# Reading an Arginine-Rich Face: An Antibody Against a Head-Tail Adaptor Protein

An arginine on a β-strand, with a tyrosine just before it, is the most distinctive feature of this site. The target is a bacterial head-tail adaptor protein, a family that helps join the head of a phage to its tail. The binder is an antibody Fv, a heavy-chain and a light-chain variable domain. Every structure and every binding effect described here is computed; none has been measured in a laboratory.

Target sequence: MECQITLIHPGEKPEDDEKTVVFAEMNPVGRDEFQSAGVNGYKAECQFVIWAEEYDEQPELLAGNKRLTIYRTYGARPDGKIELYAAERVGNHGR

Starting binder, heavy chain then light chain: VH: QVQLQESGAEVMKPGASVKISCKATGYILRPRAMEWMKQRPGGGLEYIGEIIPLLGETYYNEKFKGKATFTADTSSNTAYMQLSSLTSEDSAVYYCARRGVNGYYWGQGTTLTVSS VL: DIELTQSPATLSVTPGDSVSLSCRASQSIGTELHWYQQKSHEPPRLLIKYASQLASGIPSRFSGSGSGTDFTLSINSVETEDFGMYFCGQETPRGITFGGGTKLEIK

Folding the sequences together gives this model.
């Protein structure tokens, strides 16, 4: 699914966040590959594919109303893209 | 600047356990996967597995299940690997590593010698 | 799991020689194959990514080719700084598999 996401370098305060909007392909993460029990307050995991040149080691991203933490990258692939693997916090108001 | 600093060389007896540390600087460890590798003298590198501290997730290559245990102390930005029931087959250099856009960032390596 | 088999195990050459190192995968991995150089007491250094793409800062005397199961690292006119270990590796989203390595040594 194609979408826009916001890559975030968090600041000391939320208003100090450095934000970069990029186009992404969003894919679900397979259950067997990235099973998460939510023990640490995180649950659903998603894959986002973006142009590698747009990724600057941002630790977080915003997809719709959800703030996700990037825990793994894979790439840069030969097609110039990088895969970002991100997790949503368990217990956020987005259930 | 991402840097990974491992603990110093260890000489251990068979049957003992050892804990190797990997202190990360230049980034926050808690959200990012840390990977561990083994290299025997003159041999290739073997992937041991990974820990993602934020998610509480560990993955171990089948060869190392029961041998290696990963932990992390996010307050000190340090990852750990414990090796149990040491044998001479565990003698190797052990690396922690973290992925970047242009390849892995590697620790300097920790030499483990297991001898009677 | 795949296996990567490197050959030869040792390659003895004189500076100025041109050499080729082989890596074979037990099943097709497309171009998902990287090459690394390792000096004594140092971690691996990326040379070639995705079979043929020269990594940043690597001299043009290094080149890579291949796809599927058969891969080659070539060094044109070996220099004294090139002696050491060479590994191929396949990265996936969850880990990496390395070959056994080729030692490039002075004759």
């Amino acid at each position: 699914m194609e979408c826009q996401i916001t890559l975030i370098h968090p600041g000391e305060k939320p208003e100090d966040d450095e934000k970069t909007v990029v186009f992404a392909e969003m894919n679900p993460v397979g259950r067997d590959e990235f099973q998460s029990a939510g023990v640490n307050g995180y649950k659903a995991e998603c894959q986002f594919v973006i142009w590698a040149e747009e990724y600057d080691e941002q630790p977080e991203l915003l997809a719709g109303n959800k703030r996700l933490t990037i825990y793994r990258t894979y790439g840069a692939r030969p097609d110039g893209k990088i895969e970002l693997y991100a997790a949503e916090r368990v217990g956020n108001h987005g259930r | 600047q991402v840097q990974l600093q491992e603990s110093g060389a260890e000489v251990m007896k068979p049957g003992a356990s050892v804990k190797i540390s990997c202190k990360a600087t230049g980034y926050i460890l808690r959200p990012r996967a840390m990977e561990w590798m083994k290299q025997r003298p003159g041999g290739g590198l073997e992937y041991i597995g990974e820990i993602i501290p934020l998610l509480g997730e560990t993955y171990y290559n089948e060869k190392f299940k029961g041998k290696a245990t990963f932990t992390a102390d996010t307050s000190s930005n340090t990852a750990y690997m414990q090796l149990s029931s040491l044998t001479s087959e565990d003698s190797a250099v052990y690396y922690c590593a973290r992925r970047g856009v242009n390849g892995y960032y590697w620790g300097q390596g920790t030499t483990l010698t297991v001898s009677s | 799991d795949i296996e990567l088999t490197q050959s030869p195990a040792t390659l003895s050459v004189t500076p100025g020689d041109s050499v080729s190192l082989s890596c074979r995968a037990s099943q097709s991995i497309g171009t998902e194959l990287h090459w690394y150089q390792q000096k004594s007491h140092e971690p691996p250094r990326l040379l070639i990514k995705y079979a043929s793409q020269l990594a940043s800062g690597i001299p043009s005397r290094f080149s890579g080719s291949g796809s599927g199961t058969d891969f080659t690292l070539s060094i044109n006119s070996v220099e004294t700084e090139d002696f050491g270990m060479y590994f191929c590796g396949q990265e996936t989203p969850r880990g990496i598999t390395f070959g056994g390595g080729t030692k490039l040594e002075i004759k």

Residue numbers simply count along each chain, so they do not follow antibody numbering schemes.

The arginine is target Arg72. In the starting model, heavy-chain Glu50 forms a salt bridge with it, and light-chain Pro93 hydrogen-bonds to it through its backbone. Next door, target Tyr71 supports heavy-chain Ile52 and Leu55. Target Glu57 pairs with heavy-chain Arg32 and Arg98, while light-chain Tyr50 covers target Ala76, Arg77 and Pro78. Each candidate below alters the parent sequence, meaning the best design so far, which at first is the starting binder.

## 1. Heavy-chain E50L/P53L with light-chain T31N/P93K

This candidate combines four swaps. Glu50, in CDR-H2, holds the salt bridge to target Arg72, and Pro53 nearby has no steady contact. In the light chain, Thr31 only grazes target Pro78, whereas Pro93, in CDR-L3, packs against target Tyr74 and Tyr85 as well as bonding to Arg72.

Following E50L/P53L/T31N/P93K, this binder is predicted to bind the target far less tightly, and the parent sequence stands. The model no longer settles on one placement, so no new contacts can be read. A likely factor is charge: leucine cannot pair with Arg72, and lysine brings a second positive charge towards it. The four swaps cannot be separated here.

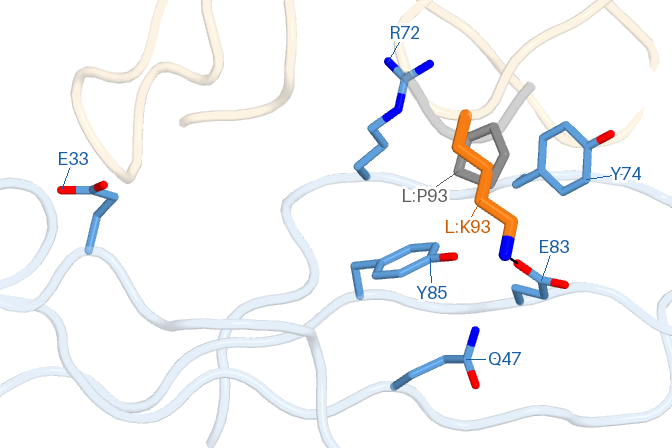
Light-chain P93K near target Arg72, Tyr74 and Tyr85, with the old side chain in gray, the new one in orange and the target's residues in blue. Throughout, dashed lines are the polar contacts of just the one model drawn; only those that persist from model to model count as bonds in the text.

## 2. Heavy-chain E50Y

Here Glu50 changes alone, to tyrosine. Its contact in the parent sequence is the salt bridge with target Arg72.

With E50Y, the binder is predicted to hold the target less firmly, so glutamate stays. Again the model finds no dependable placement. Tyrosine is large and can form hydrogen bonds, but it carries no negative charge to answer the arginine, which probably explains the loss.

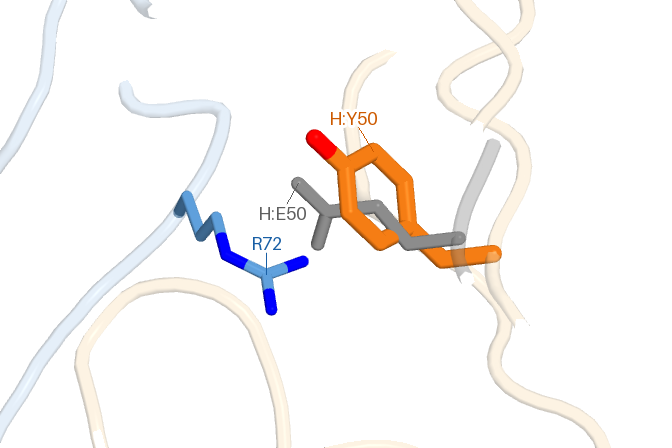
Heavy-chain E50Y beside target Arg72.

## 3. Heavy-chain V101K

Val101 lies in CDR-H3, where it skims several target residues, among them Tyr55, Glu57 and Ile82, without a firm hold on any. The swap puts lysine there.

Once V101K is made, the interaction with the target is predicted to be strengthened, and the swap is carried forward. The lysine side chain hydrogen-bonds to the backbone of target Ala52 and Tyr55 and packs on Ile82, while its own backbone pairs with that of Ala76. The likely reason is that lysine offers a long, polar side chain where valine has only a short, greasy one.

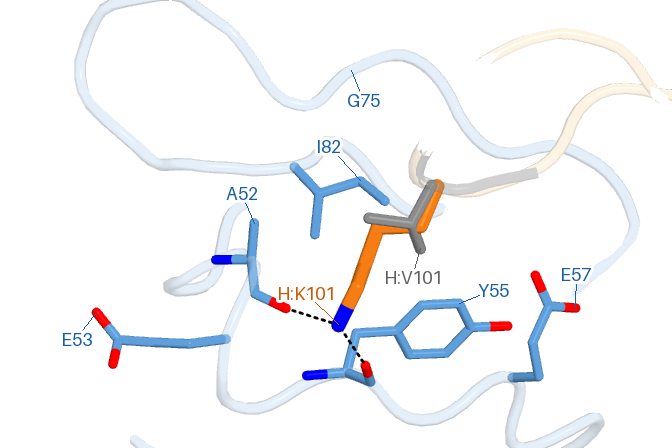
Heavy-chain V101K with target Ala52, Tyr55, Glu57 and Ile82.

## 4. Heavy-chain I52F/L54F/R98L

Two of these swaps enlarge greasy CDR-H2 residues: Ile52, which packs on target Tyr71, and Leu54, which rests on target Tyr42 and Thr69 and hydrogen-bonds to Asn40 through its backbone. The third removes Arg98 of CDR-H3, the salt-bridge partner of target Glu57.

Following I52F/L54F/R98L, this binder is predicted to bind the target far less tightly, and the parent sequence is kept. No reliable placement emerges. Leucine at 98 cannot pair with an acid, which may contribute, but the two phenylalanines could be equally to blame.

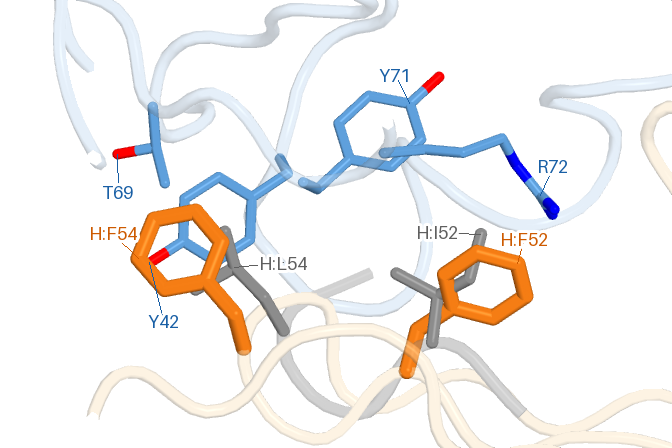
Heavy-chain I52F and L54F with target Tyr42, Thr69, Tyr71 and Arg72.

## 5. Heavy-chain P31L/G56D/K101V

Pro31, in CDR-H1, brushes target Thr69, Ile70 and Tyr71. Gly56, in CDR-H2, brushes Asn40. The third swap returns position 101 to valine, giving up the lysine bonded to the backbone of Ala52 and Tyr55.

With P31L/G56D/K101V, the binder is predicted to hold the target less firmly; none of the three is adopted. Leu31 now packs on Thr69, and heavy-chain Glu57 gains a salt bridge with target Lys43. Asp56 merely skims Val39, and Val101 keeps only a packing contact with Tyr55. Losing the lysine's polar contacts is a plausible cause, though the other swaps share the test.

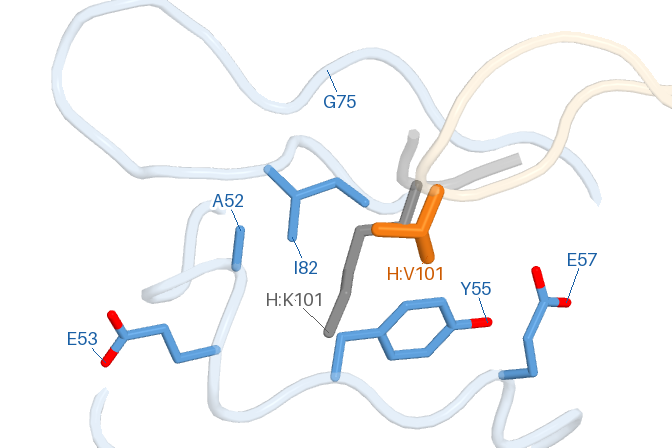
Heavy-chain K101V with target Ala52, Tyr55, Glu57 and Ile82.

## 6. Light-chain R94P

Arg94, in CDR-L3, packs on target Glu33 but also sits close to target Arg72, a residue of like charge. Proline replaces it.

Once R94P is made, the interaction with the target is predicted to be undermined, and Arg94 remains. The placement becomes uncertain. Removing a like charge might have been expected to help, so the contact with Glu33 probably matters more: proline is short and uncharged, a poor match for an acid.

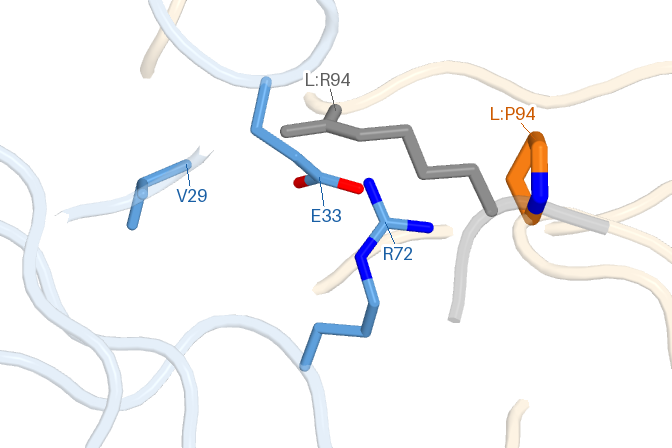
Light-chain R94P with target Val29, Glu33 and Arg72.

## 7. Heavy-chain G56P/R98Y with light-chain E32R

Gly56 again only brushes target Asn40, and Arg98 holds its salt bridge with target Glu57. Light-chain Glu32, in CDR-L1, hydrogen-bonds to target Tyr74.

Following G56P/R98Y/E32R, this binder is predicted to bind the target less tightly, and the parent sequence is unchanged. The whole binder shifts. Pro56 and Tyr98 find no steady partner, while the new light-chain Arg32 packs on Tyr74 instead of bonding to it. Heavy-chain Arg32 gains a hydrogen bond to Tyr55. The lost charge pair at Glu57 may explain the drop, but the three swaps are not separated.

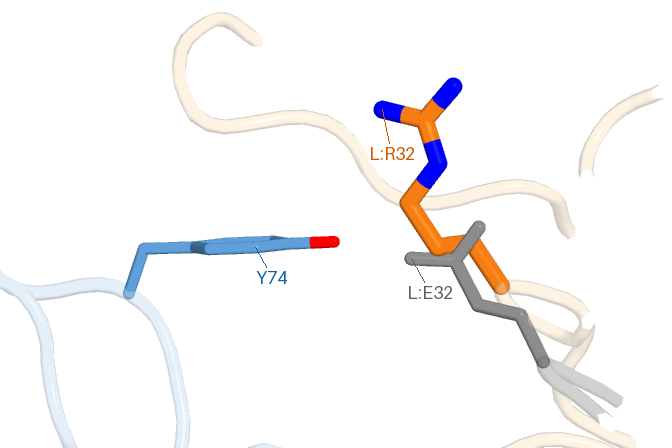
Light-chain E32R beside target Tyr74.

## 8. Heavy-chain R30W

Arg30, in CDR-H1, sits near target Arg89, positive against positive. Tryptophan replaces it.

With R30W, the binder is predicted to hold the target about as firmly as the parent sequence does, so the swap is not carried forward. Trp30 itself settles on nothing. Around it, Leu54 leaves Tyr42 for Tyr71 and Arg89, Leu55 also loses Tyr42, and heavy-chain Arg32 bonds to Tyr55. Why relieving the like charges brings no clear gain is not evident from the contacts.

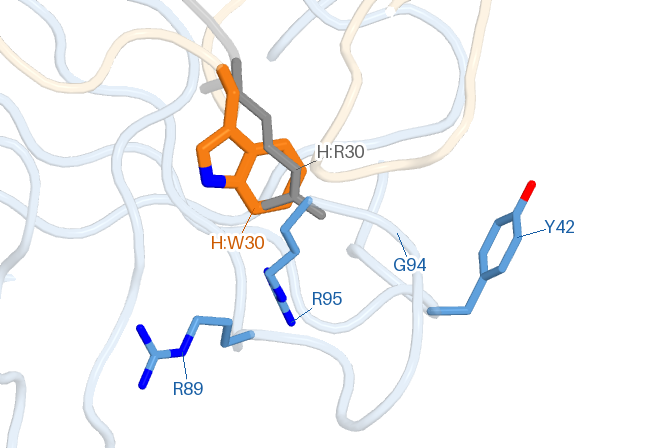
Heavy-chain R30W with target Tyr42, Arg89, Gly94 and Arg95.

## 9. Heavy-chain R30F/P31E/K101V

Position 30 again loses the arginine that faces target Arg89. Pro31, which brushes Thr69, Ile70 and Tyr71, becomes an acid, and Lys101 gives up its side-chain bonds to the backbone of Ala52 and Tyr55.

Once R30F/P31E/K101V is made, the interaction with the target is predicted to be preserved, about level with the parent sequence, which stays in place. Glu31 forms a salt bridge with Arg89 and packs on Thr69, although it also lies near Glu60, another acid. Phe30 has no steady contact, and Val101 packs on Tyr55 and Glu57. The new charge pair may offset the lost lysine contacts.

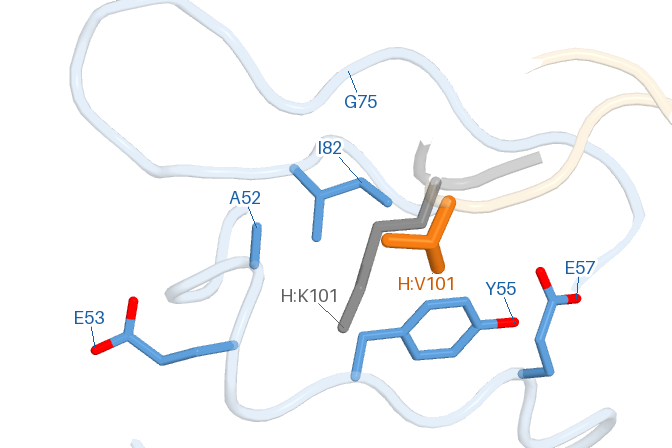
Heavy-chain K101V with target Ala52, Tyr55, Glu57 and Ile82.

## 10. Heavy-chain R99Y

Arg99, in CDR-H3, does no more than graze target Thr73 and Tyr74. Tyrosine takes its place, alone.

Following R99Y, this binder is predicted to bind the target far less tightly, and arginine is retained. The model cannot place the binder with confidence. Such faint contacts do not account for so large a loss, and the reason remains open.

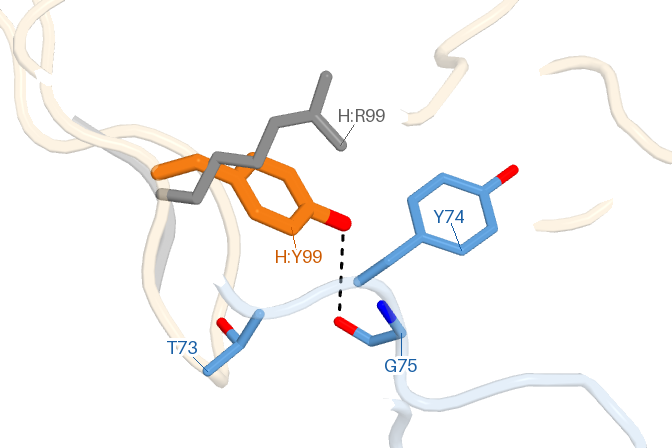
Heavy-chain R99Y with target Thr73, Tyr74 and Gly75.

## 11. Heavy-chain R30F/P31D with light-chain T31L

Arg30 faces target Arg89, and Pro31 skims Thr69, Ile70 and Tyr71. Light-chain Thr31 has no steady contact. Lys101 is left alone this time.

With R30F/P31D/T31L, the binder is predicted to hold the target far more firmly, and all three swaps join the parent sequence. Asp31 forms a salt bridge with Arg89 and packs on Thr69. Phe30 grazes Arg89, and light-chain Leu31 packs on Pro78. Leu54 now reaches Tyr71 and Arg89, although heavy-chain Arg32 loses its salt bridge with Glu57. Placing a negative charge rather than a positive one before Arg89 is a likely contributor, but the credit belongs to the group.

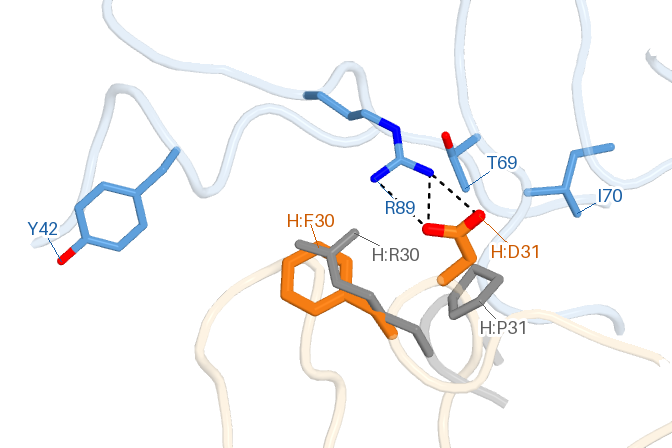
Heavy-chain R30F and P31D with target Tyr42, Thr69, Ile70 and Arg89.

## 12. Light-chain P93L

Pro93 hydrogen-bonds to target Arg72 through its backbone and packs on Tyr74 and Tyr85. Leucine is tried alone.

Once P93L is made, the interaction with the target is predicted to be about as strong as in the parent sequence, where proline stays for now. Leu93 packs on Arg72 and Tyr85, but the backbone bond and the contact with Tyr74 are gone. One kind of contact seems to stand in for another.

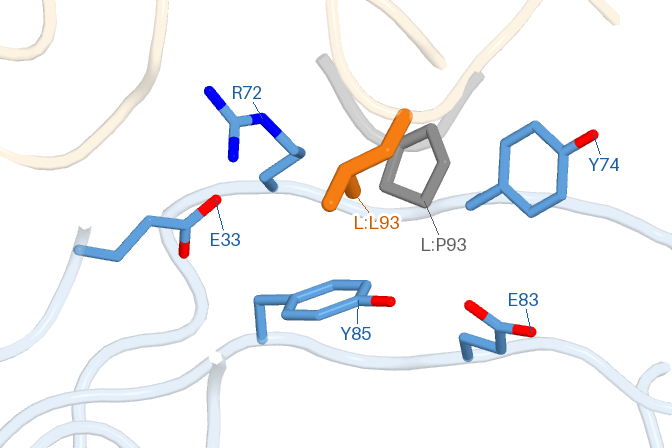
Light-chain P93L with target Arg72, Tyr74 and Tyr85.

## 13. Heavy-chain D31E/K101V with light-chain E32N/T92S

Asp31 holds the salt bridge to target Arg89, and Lys101 bonds to the backbone of Ala52 and Tyr55. Light-chain Glu32 hydrogen-bonds to Tyr74, which Thr92 brushes.

Following D31E/K101V/E32N/T92S, this binder is predicted to bind the target less tightly, and the parent sequence holds. Glu31 still packs on Thr69 but loses the salt bridge and lies near Glu60. Val101 lacks the side-chain bonds. Asn32 keeps the bond to Tyr74, and Ser92 still brushes it. The heavy-chain losses look the likelier cause, though nothing here isolates them.

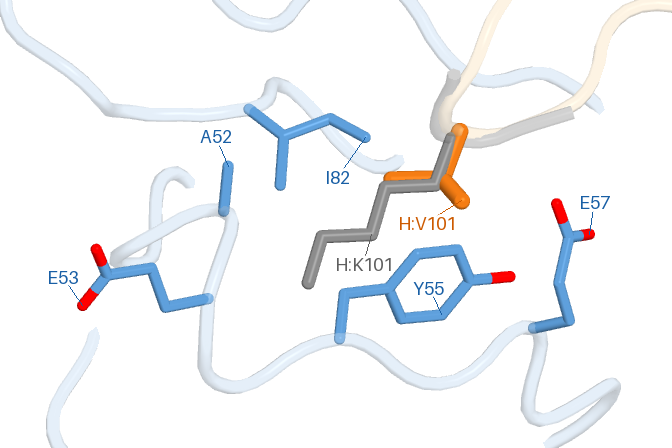
Heavy-chain K101V with target Ala52, Tyr55, Glu57 and Ile82.

## 14. Heavy-chain D31H/Y59R/G100A with light-chain P93S

Asp31 again gives up its place opposite target Arg89. Tyr59 has no steady contact, Gly100 grazes Glu57 and Thr73, and light-chain Pro93 touches Arg72, Tyr74 and Tyr85.

With D31H/Y59R/G100A/P93S, the binder is predicted to hold the target about as firmly as before, and no swap is adopted. His31 keeps Thr69 but not the salt bridge, Ser93 keeps only Tyr74, and Arg59 and Ala100 add nothing firm. Phe30 now packs on Asn40 and Tyr42, which may compensate.

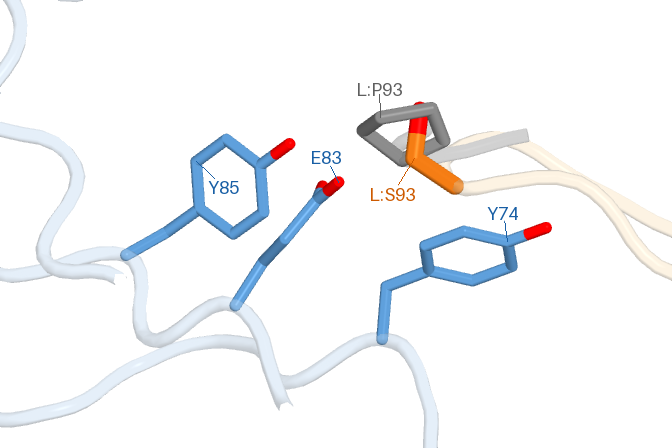
Light-chain P93S with target Tyr74, Glu83 and Tyr85.

## 15. Heavy-chain Y105W with light-chain E32N/T92G/P93L

Tyr105, in CDR-H3, skims target Glu57. Light-chain Glu32 bonds to Tyr74, Thr92 brushes the same tyrosine, and Pro93 has its contacts with Arg72, Tyr74 and Tyr85.

Once Y105W/E32N/T92G/P93L is made, the interaction with the target is predicted to be strengthened, and all four swaps are carried forward. Trp105 packs on Glu57, Leu93 packs on Arg72 and Tyr85, and light-chain Tyr50 bonds to the backbone of Ala76. Asn32 and Gly92 merely graze Tyr74. Tryptophan's larger surface may help, but the swaps are untested apart, except P93L, which made little difference alone in the earlier parent.

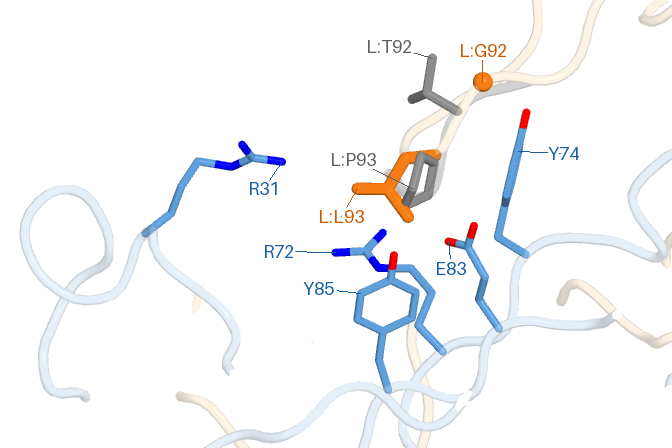
Light-chain T92G and P93L with target Arg72, Tyr74 and Tyr85.

## The best design

The best design is this last candidate. It carries heavy-chain R30F/P31D/V101K/Y105W and light-chain T31L/E32N/T92G/P93L, and it is predicted to bind far more tightly than the starting binder.

Final binder, heavy chain then light chain: VH: QVQLQESGAEVMKPGASVKISCKATGYILFDRAMEWMKQRPGGGLEYIGEIIPLLGETYYNEKFKGKATFTADTSSNTAYMQLSSLTSEDSAVYYCARRGKNGYWWGQGTTLTVSS VL: DIELTQSPATLSVTPGDSVSLSCRASQSIGLNLHWYQQKSHEPPRLLIKYASQLASGIPSRFSGSGSGTDFTLSINSVETEDFGMYFCGQEGLRGITFGGGTKLEIK

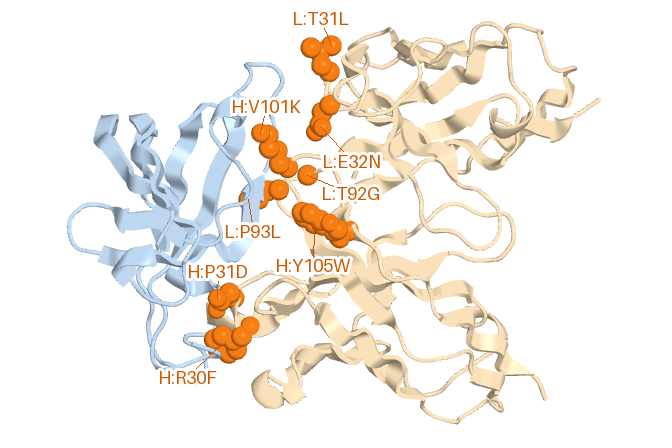
The whole final complex, with the target in pale blue, the binder in pale orange and the side chains that differ from the start as orange spheres.

## What this target wants from a binder

The predictions favor matching charge first. Heavy-chain position 50 wants an acid for target Arg72; tyrosine alone weakens the design. Position 98 probably wants arginine for Glu57, since both replacements fared worse, though always in company. At position 31, aspartate facing Arg89 belongs to the strongest gain, yet histidine was tolerated in a group, so the salt bridge is not proven essential.

Heavy-chain position 101 favors lysine, which helped alone; valine fared worse in two groups and held level in one. Arginine should stay at heavy-chain 99 and light-chain 94, since the single swaps tried there cost binding.

Greasy or aromatic side chains suit the surrounding surface: heavy-chain Ile52 and Leu54 near Tyr71, Trp105 over Glu57, and light-chain Leu31 on Pro78. Light-chain 93 accepts leucine, while lysine there is suspect. What to avoid, on these predictions, is positive charge crowding Arg72, and the loss of the charged residues that answer Arg72 and Glu57.